Mutating a nanobody against streptococcal FabZ

The starting design is a 113-residue nanobody modelled against a Streptococcus protein of the 3-hydroxyacyl-ACP dehydratase FabZ family. It sits across a strand of the target and reaches over to a helix. Every structure here is computed, and every effect on binding is a call based on how a prediction rates the interface, with nothing measured.

Target sequence: MDKISMIDNIIYLDTHRIITERRLTMSEDVFGDHFPLFPVLPGVLLLEMISQSLTLFLASFQFPNFFELNFEKVKFQNYARPGDCLKAEIVLKKETIKEYTFSADIKTDTKSIAKIKKIKIIKKGY

Starting nanobody: QVQLQESGGGLVQPGGSLRLSCAASGTTLRFHIVGWYRQAPGKERELVASIGREDRTLYAESVEGRFTISRDNVKNTLYLQMNSLKPEDTAMYYCRDFTTNSWGQGTQVTVSS

Structure prediction before any mutation:
Amino acid sequence: MDKISMIDNIIYLDTHRIITERRLTMSEDVFGDHFPLFPVLPGVLLLEMISQSLTLFLASFQFPNFFELNFEKVKFQNYARPGDCLKAEIVLKKETIKEYTFSADIKTDTKSIAKIKKIKIIKKGY
Amino acid sequence: QVQLQESGGGLVQPGGSLRLSCAASGTTLRFHIVGWYRQAPGKERELVASIGREDRTLYAESVEGRFTISRDNVKNTLYLQMNSLKPEDTAMYYCRDFTTNSWGQGTQVTVSS
Repeated sequence: MDKISMIDNIIYLDTHRIITERRLTMSEDVFGDHFPLFPVLPGVLLLEMISQSLTLFLASFQFPNFFELNFEKVKFQNYARPGDCLKAEIVLKKETIKEYTFSADIKTDTKSIAKIKKIKIIKKGY
Repeated sequence: QVQLQESGGGLVQPGGSLRLSCAASGTTLRFHIVGWYRQAPGKERELVASIGREDRTLYAESVEGRFTISRDNVKNTLYLQMNSLKPEDTAMYYCRDFTTNSWGQGTQVTVSS
């Protein structure tokens, strides 16, 4: 596994939702040297947290390990910074024979970081 | 390659106890999210317990208070202590490393009079 792990713990899991968490520290490779005076987590890593959380959710219920993901209506509301504990909540909204639809919310205790109203996952193996 | 090997399953009477073990090779379980799933015949697989960073645990409601997940980072082994077993705990139990997305082959637990 060559990807940076964006998940420290699973906080909640049932057939309709997963909540994961990730504490960000100043020593994280994810901040790099790009923002030495104002470190922020790049938006692509917030999406990676959601992707890894979805993979955990889907694998837990006998779904295939990989799906094609399509993120729609992504809204980045606040920066995620060193010291933040991110909680990602992913909720299954709709399931059809060929696809799943989810929503996602990443937040801390004090601020909303990102919201995605629609994430479509195409089922493989059809 | 990551390999997970479960052991410790068997036949036990209601109210009895078993301890499941999951030995890992090809990876270390330290700092990983790891856990136990179970699947009864004709039912969907469900999470039983998980343990993550700083040994933070999560349990299914049906087993909370009866099951305890733990790990030994020296032996690189995950455990599930199962007490007060009930017939509805009968299932194939699987070890999973969420961080590497790896599964074991499973160990059968049967609780019957």

Numbering runs sequentially along each chain, without an antibody scheme. The nanobody's Ile33, in CDR1, lies against target residues Ile7 through Ile10. From CDR2, Arg53 and Arg56 form salt bridges with the target's Asp8 and Glu21, while Leu58 covers its Ile10, Ile11 and Tyr12. In CDR3, Phe98 rests between the target's Ile10 and Leu56, and Arg96 hydrogen bonds to Ser60 on the helix, as does framework Tyr37.

Each mutant is built on the current lead, initially this design, and its mutations carry forward only if it takes over.

Between L58I+R96K and the current lead, the predicted better binder is the lead. The mutant cannot be placed confidently on the target. Both swaps look mild, but isoleucine branches closer to the backbone than the leucine covering the target's strand, and lysine has less reach toward Ser60 than arginine. Either could be responsible.

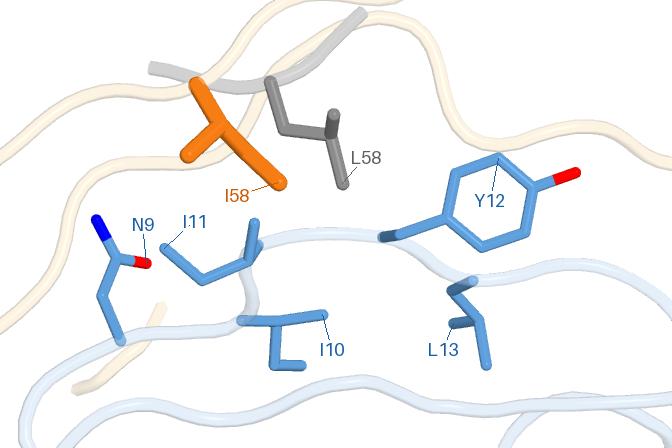
L58I beside target residues Asn9 to Leu13, with the old side chain gray, the new one orange and the target's residues blue. Throughout, dashed lines are the polar contacts of just the one model drawn; the text goes by what most predictions agree on, which may be fewer bonds.

With R56Y+L58W, engagement with the target is expected to fade. No reliable pose emerges. Tyrosine cannot replace Arg56's salt bridge to the target's Glu21, and tryptophan may be too bulky where Leu58 meets the strand.

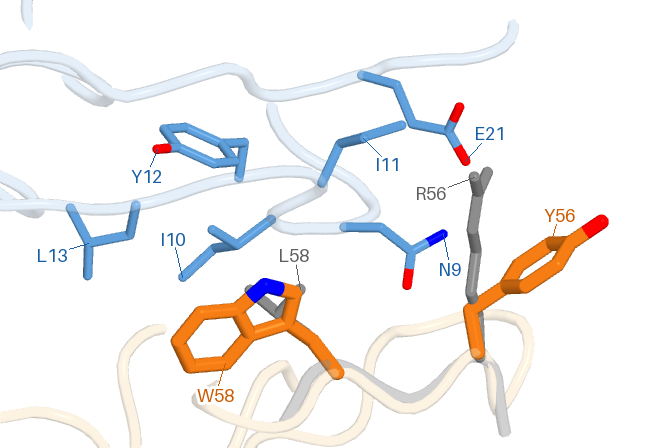
R56Y+L58W laid onto the earlier design's pose, near target residues Asn9 to Leu13 and Glu21.

I33A+F98L yields a nanobody predicted to grip less firmly than the current lead, and its position is uncertain. Both original side chains touch the target's Ile10, so shrinking them together plausibly leaves that hydrophobic patch poorly covered.

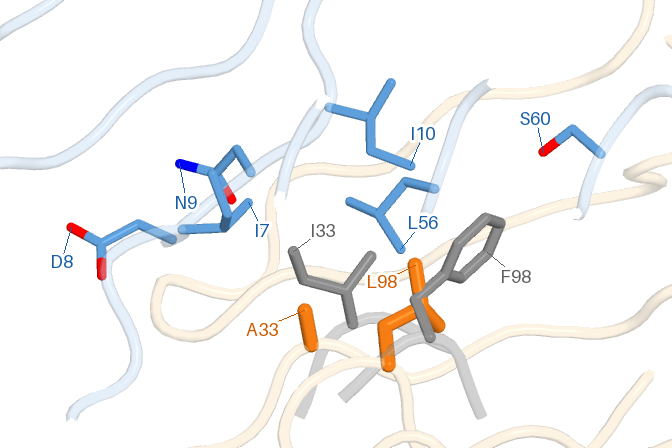
I33A+F98L with target residues Ile7 to Ile10, Leu56 and Ser60.

Set against I33V+R53D, the current lead remains the better predicted binder. The mutant finds no convincing placement. Valine trims the side chain lying along the strand, while aspartate puts a negative charge where Arg53 paired with the target's Asp8, inviting repulsion.

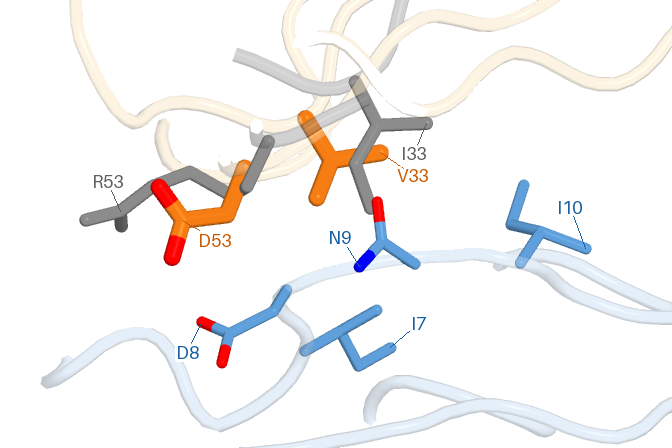
I33V+R53D beside target residues Ile7 to Ile10.

For R96L+F98Q, computed engagement holds about steady, so the lead stays. Leu96 gives up the hydrogen bond to the target's Ser60 and only grazes Ala59. Gln98 keeps Leu56 but loses Ile10. Meanwhile the nanobody's Tyr37 trades packing on Ser60 for Ala59, which its Trp103 also reaches. Those new contacts may offset the losses.

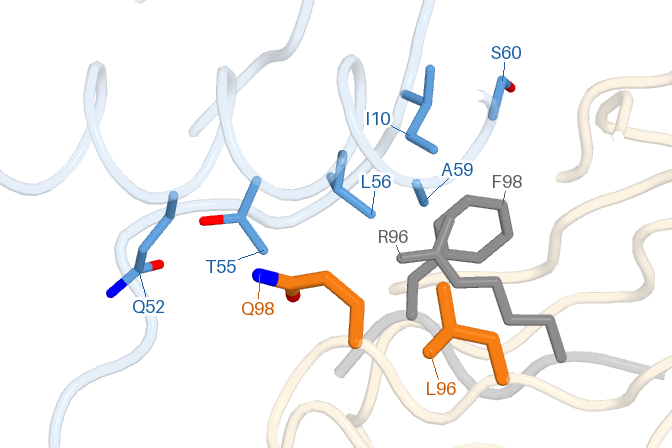
R96L+F98Q with target residues Ile10, Leu56, Ala59 and Ser60.

I33S+L58V gives a weaker predicted grip than the current lead, with no dependable pose. Serine is small and polar, and valine is shorter than leucine, so hydrophobic cover around the target's Ile10 probably thins from two directions.

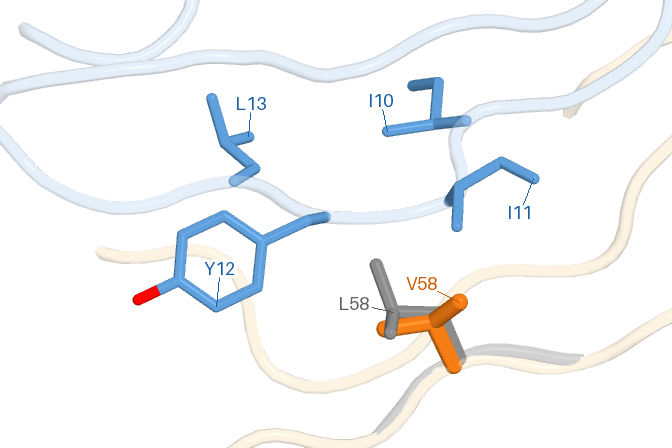
L58V laid onto the earlier design's pose, beside target residues Ile10 to Leu13.

Of I33W and the current lead, the prediction prefers the lead. This single mutation is enough to leave the pose unresolved. Isoleucine fits along the target's Ile7 through Ile10, and a broad, rigid indole presumably cannot occupy the same space.

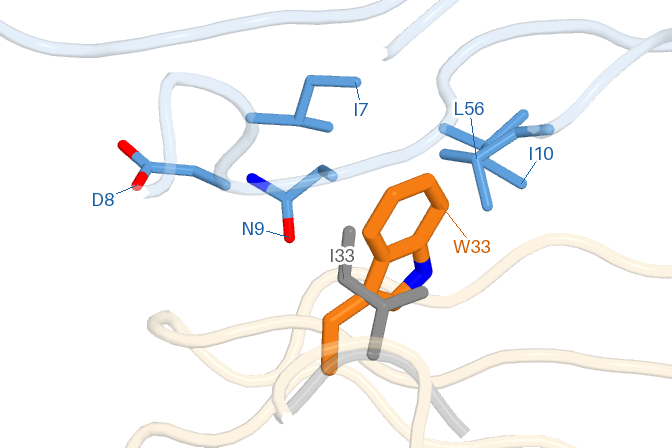
I33W near target residues Ile7 to Ile10 and Leu56.

The I33V+R53S mutant's hold on the target is predicted to weaken, and it too lacks a trustworthy pose. Serine brings no charge to repel the target's Asp8, but it cannot make the salt bridge either. The accompanying valine keeps us from blaming serine alone.

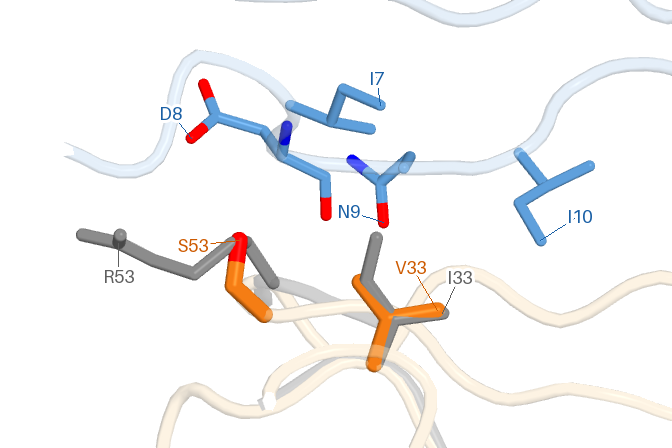
I33V+R53S laid onto the earlier design's pose, along target residues Ile7 to Ile10.

R53T produces a nanobody expected to hold on less tightly than the current lead. Its placement is uncertain, and this time position 53 is the only change. Arg53 meets the target's Asp8 through charge, packing and a backbone hydrogen bond. A short, neutral threonine could keep the backbone bond in principle, which suggests the side chain itself matters.

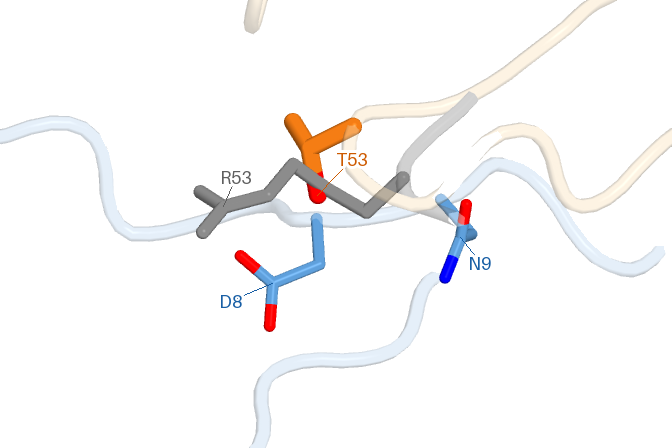
R53T beside target residues Asp8 and Asn9.

Between S50T+L58N and the current lead, the mutant is the better predicted binder by a wide margin, and it becomes the lead. Ser50 had no steady contact, whereas Thr50 hydrogen bonds to the target's Asn9 and the backbone of Ile10. Asn58 exchanges leucine's broad packing for contact with Ile11 and a hydrogen bond to its backbone.

The pose shifts too. The nanobody's Arg56 now touches Asp8 and takes over from Arg53 in bonding to Asn9, though it nears the target's positive Arg23. Framework Leu47 leaves Leu13, and Tyr37 stops packing on Ser60. Satisfying the strand's polar groups probably drives the gain, but the two mutations cannot be credited separately.

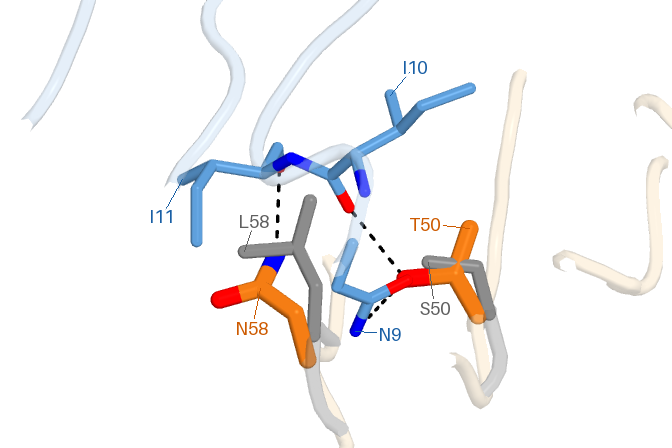
S50T+L58N at target residues Asn9, Ile10 and Ile11, with the old binder laid onto the new pose.

With R53K, predicted engagement falls sharply. Yet Lys53 keeps the salt bridge, packing and backbone bond with the target's Asp8, and like arginine it sits near Arg22. Only the nanobody's Arg56 loses its packing on Asp8. These contacts do not explain so large a drop, but positive charge alone seems insufficient here.

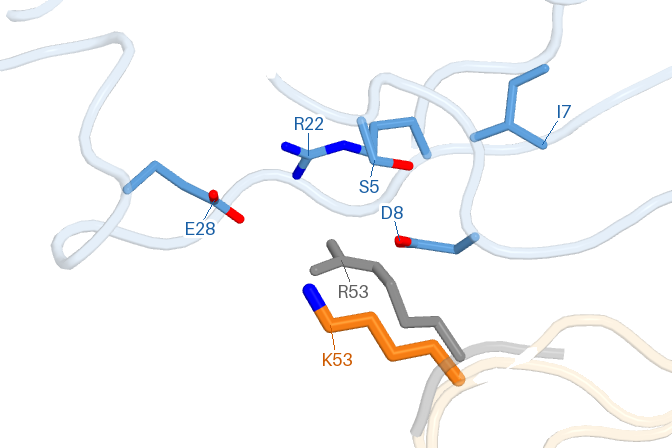
R53K among target residues Ser5, Ile7, Asp8, Arg22 and Glu28.

F98L makes a nanobody whose modelled grip is far weaker than the current lead's, with no settled pose. In this lead, Phe98 lies against the target's Ile10 and Leu13, and leucine may not span that surface. Glutamine was tolerated alongside R96L in the starting design, so the ring's value appears to depend on its surroundings.

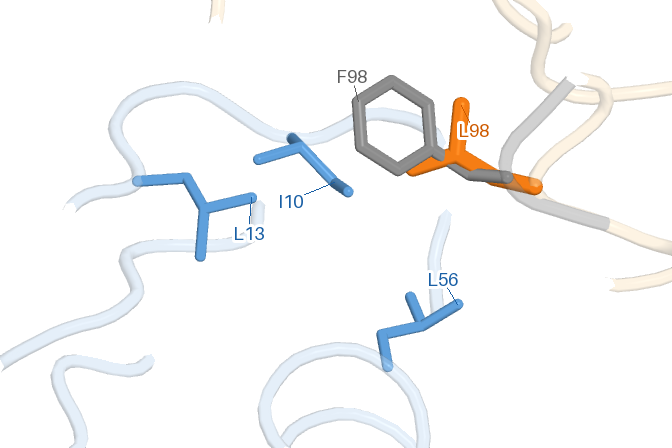
F98L with target residues Ile10, Leu13 and Leu56.

Compared with I33L+R56K, the current lead is predicted to bind much better. Leu33 only brushes the strand that isoleucine pressed against. Lys56 keeps the salt bridge to the target's Glu21 but loses the backbone bond to Asn9. As the pose moves, the nanobody's Thr50 loses its hydrogen bonds and Asn58 its packing on Ile11. Arg53 regains Asn9 and Phe98 regains Leu56, apparently too little compensation.

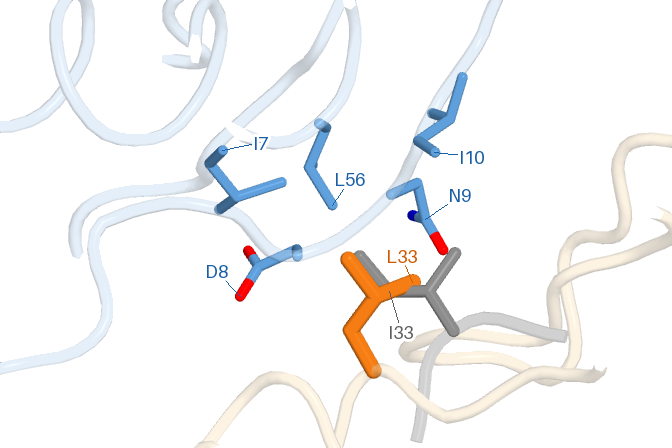
I33L beside target residues Ile7 to Ile10 and Leu56.

The G52P mutant's engagement is computed to drop steeply, and no credible pose is found. Gly52 sits in CDR2, just brushing the target's Asp8 and Asn9. Proline adds bulk, stiffens the backbone and removes its hydrogen bond donor, any of which could disturb the loop's approach.

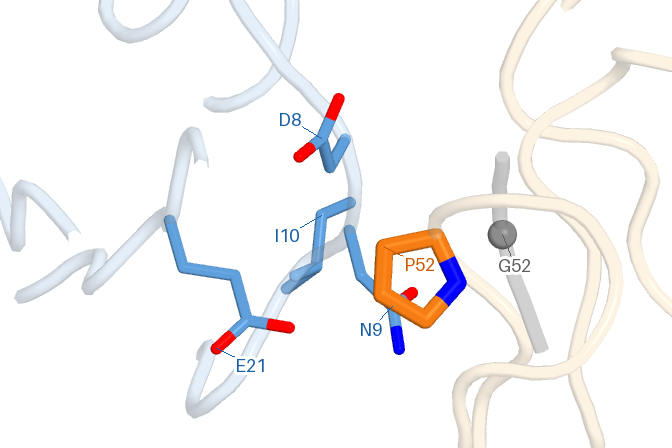
G52P laid onto the earlier design's pose, near target residues Asp8 to Ile10 and Glu21.

I33K+R56N leaves a nanobody predicted to grip much less firmly than the current lead. Its position is again unresolved. Lysine brings a charge into the packing site by the target's Ile7 and Ile10, while asparagine removes the charge that paired with Glu21. Both are plausible costs.

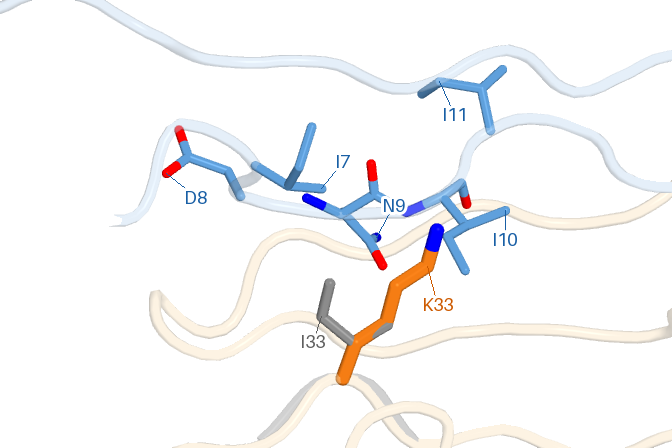
I33K laid onto the earlier design's pose, along target residues Ile7 to Ile11.

Of E54R and the current lead, the better predicted binder is the mutant, which takes over. Glu54 made no steady contact. Arg54 forms a salt bridge with the target's Asp8 and hydrogen bonds to the backbone of Arg23. Those gains seem to outweigh its closeness to the target's positive Arg22 and the loss of packing between the nanobody's Arg56 and Asp8.

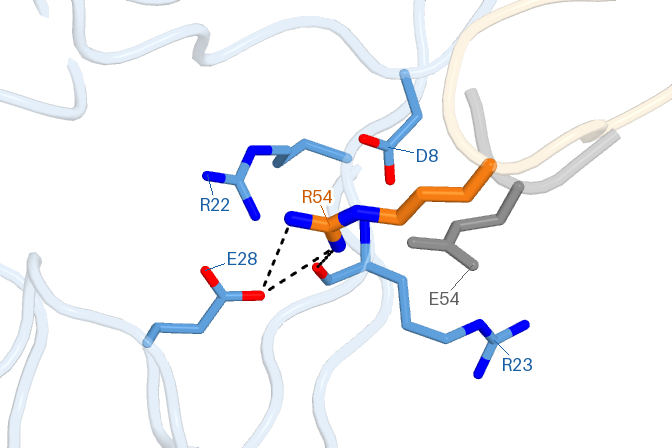
E54R among target residues Asp8, Arg22, Arg23 and Glu28.

With I33V alone, engagement is expected to slip. Valine still touches the target's Ile10 but no longer Ile7, Asp8 or Asn9, and the nanobody's Asn101 loses contact with Ala59. Isoleucine's extra carbon appears to supply much of its reach along the strand.

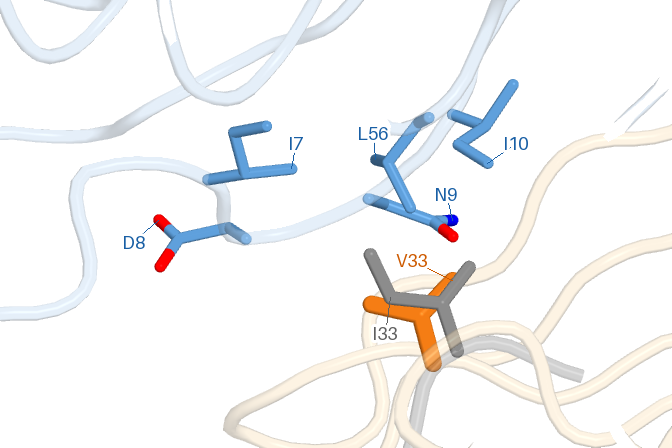
I33V with target residues Ile7 to Ile10 and Leu56.

N58A+T99N yields a firmer predicted grip than the current lead and replaces it. Ala58 still rests on the target's Ile11 but gives up asparagine's hydrogen bond, so that bond is evidently dispensable. Position 99, in CDR3, has no steady contact before or after. The contacts do not account for the gain, and either mutation could be behind it.

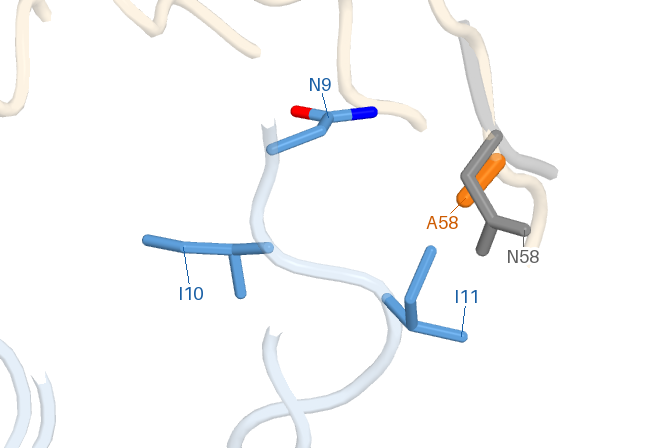
N58A beside target residues Asn9, Ile10 and Ile11.

Between G52L+F98N and the current lead, the prediction favors the lead. Leu52 packs against the target's Ile7, Asp8 and Asn9 but loses glycine's backbone bond to Asn9. Asn98 leaves Ile10 to hydrogen bond with the target's Gln52, Thr55 and Leu56. The pose shifts, bringing the nanobody's Phe31 to Ser5 and pulling Ile33 off Asp8 through Ile10 toward Ser5 and Gln52. The new contacts seem a poor trade for that hold on the strand.

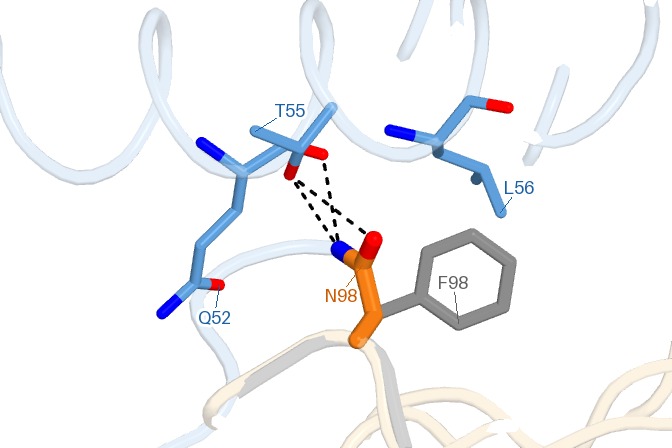
F98N with target residues Gln52, Thr55 and Leu56, the old binder laid onto the new pose.

The best design overall carries S50T+E54R+L58A+T99N relative to the start. It is predicted to bind far better, and its interface is modelled with confidence.

Final nanobody: QVQLQESGGGLVQPGGSLRLSCAASGTTLRFHIVGWYRQAPGKERELVATIGRRDRTAYAESVEGRFTISRDNVKNTLYLQMNSLKPEDTAMYYCRDFNTNSWGQGTQVTVSS

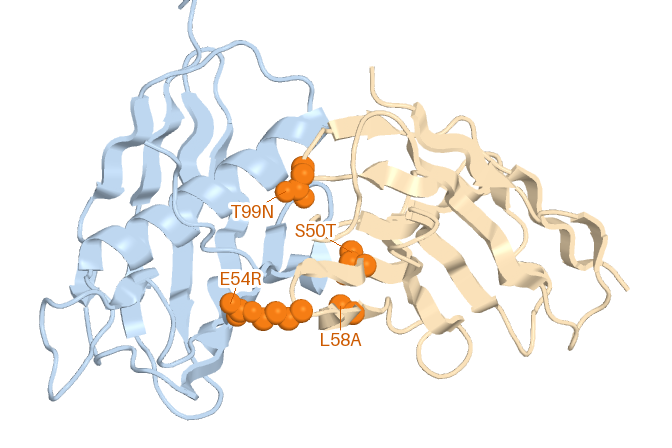
The final complex, with the target pale blue, the nanobody pale orange and side chains that differ from the start as orange spheres.

The predictions favor a binder that fits closely along the target's Ile7 through Ile11. Nanobody position 33 wants isoleucine, with both valine and tryptophan doing worse on their own. Phe98 helps cover the target's Ile10, Thr50 offers a hydroxyl to Asn9 and the Ile10 backbone, and Gly52 lets the loop bond to Asn9. Alanine is enough at position 58 to meet Ile11. Arg96's bond to the helix at Ser60 persists, though it looks more negotiable.

Around that core, the predictions favor arginines facing the target's acidic residues: Arg53 at Asp8, Arg54 at Asp8 and, in the final model, Glu28, and Arg56 at Glu21. The changes to avoid are replacing Arg53, even with lysine, resizing Ile33, putting proline at 52, swapping Phe98 for leucine, and gaining contacts elsewhere at the price of drawing the nanobody off the strand.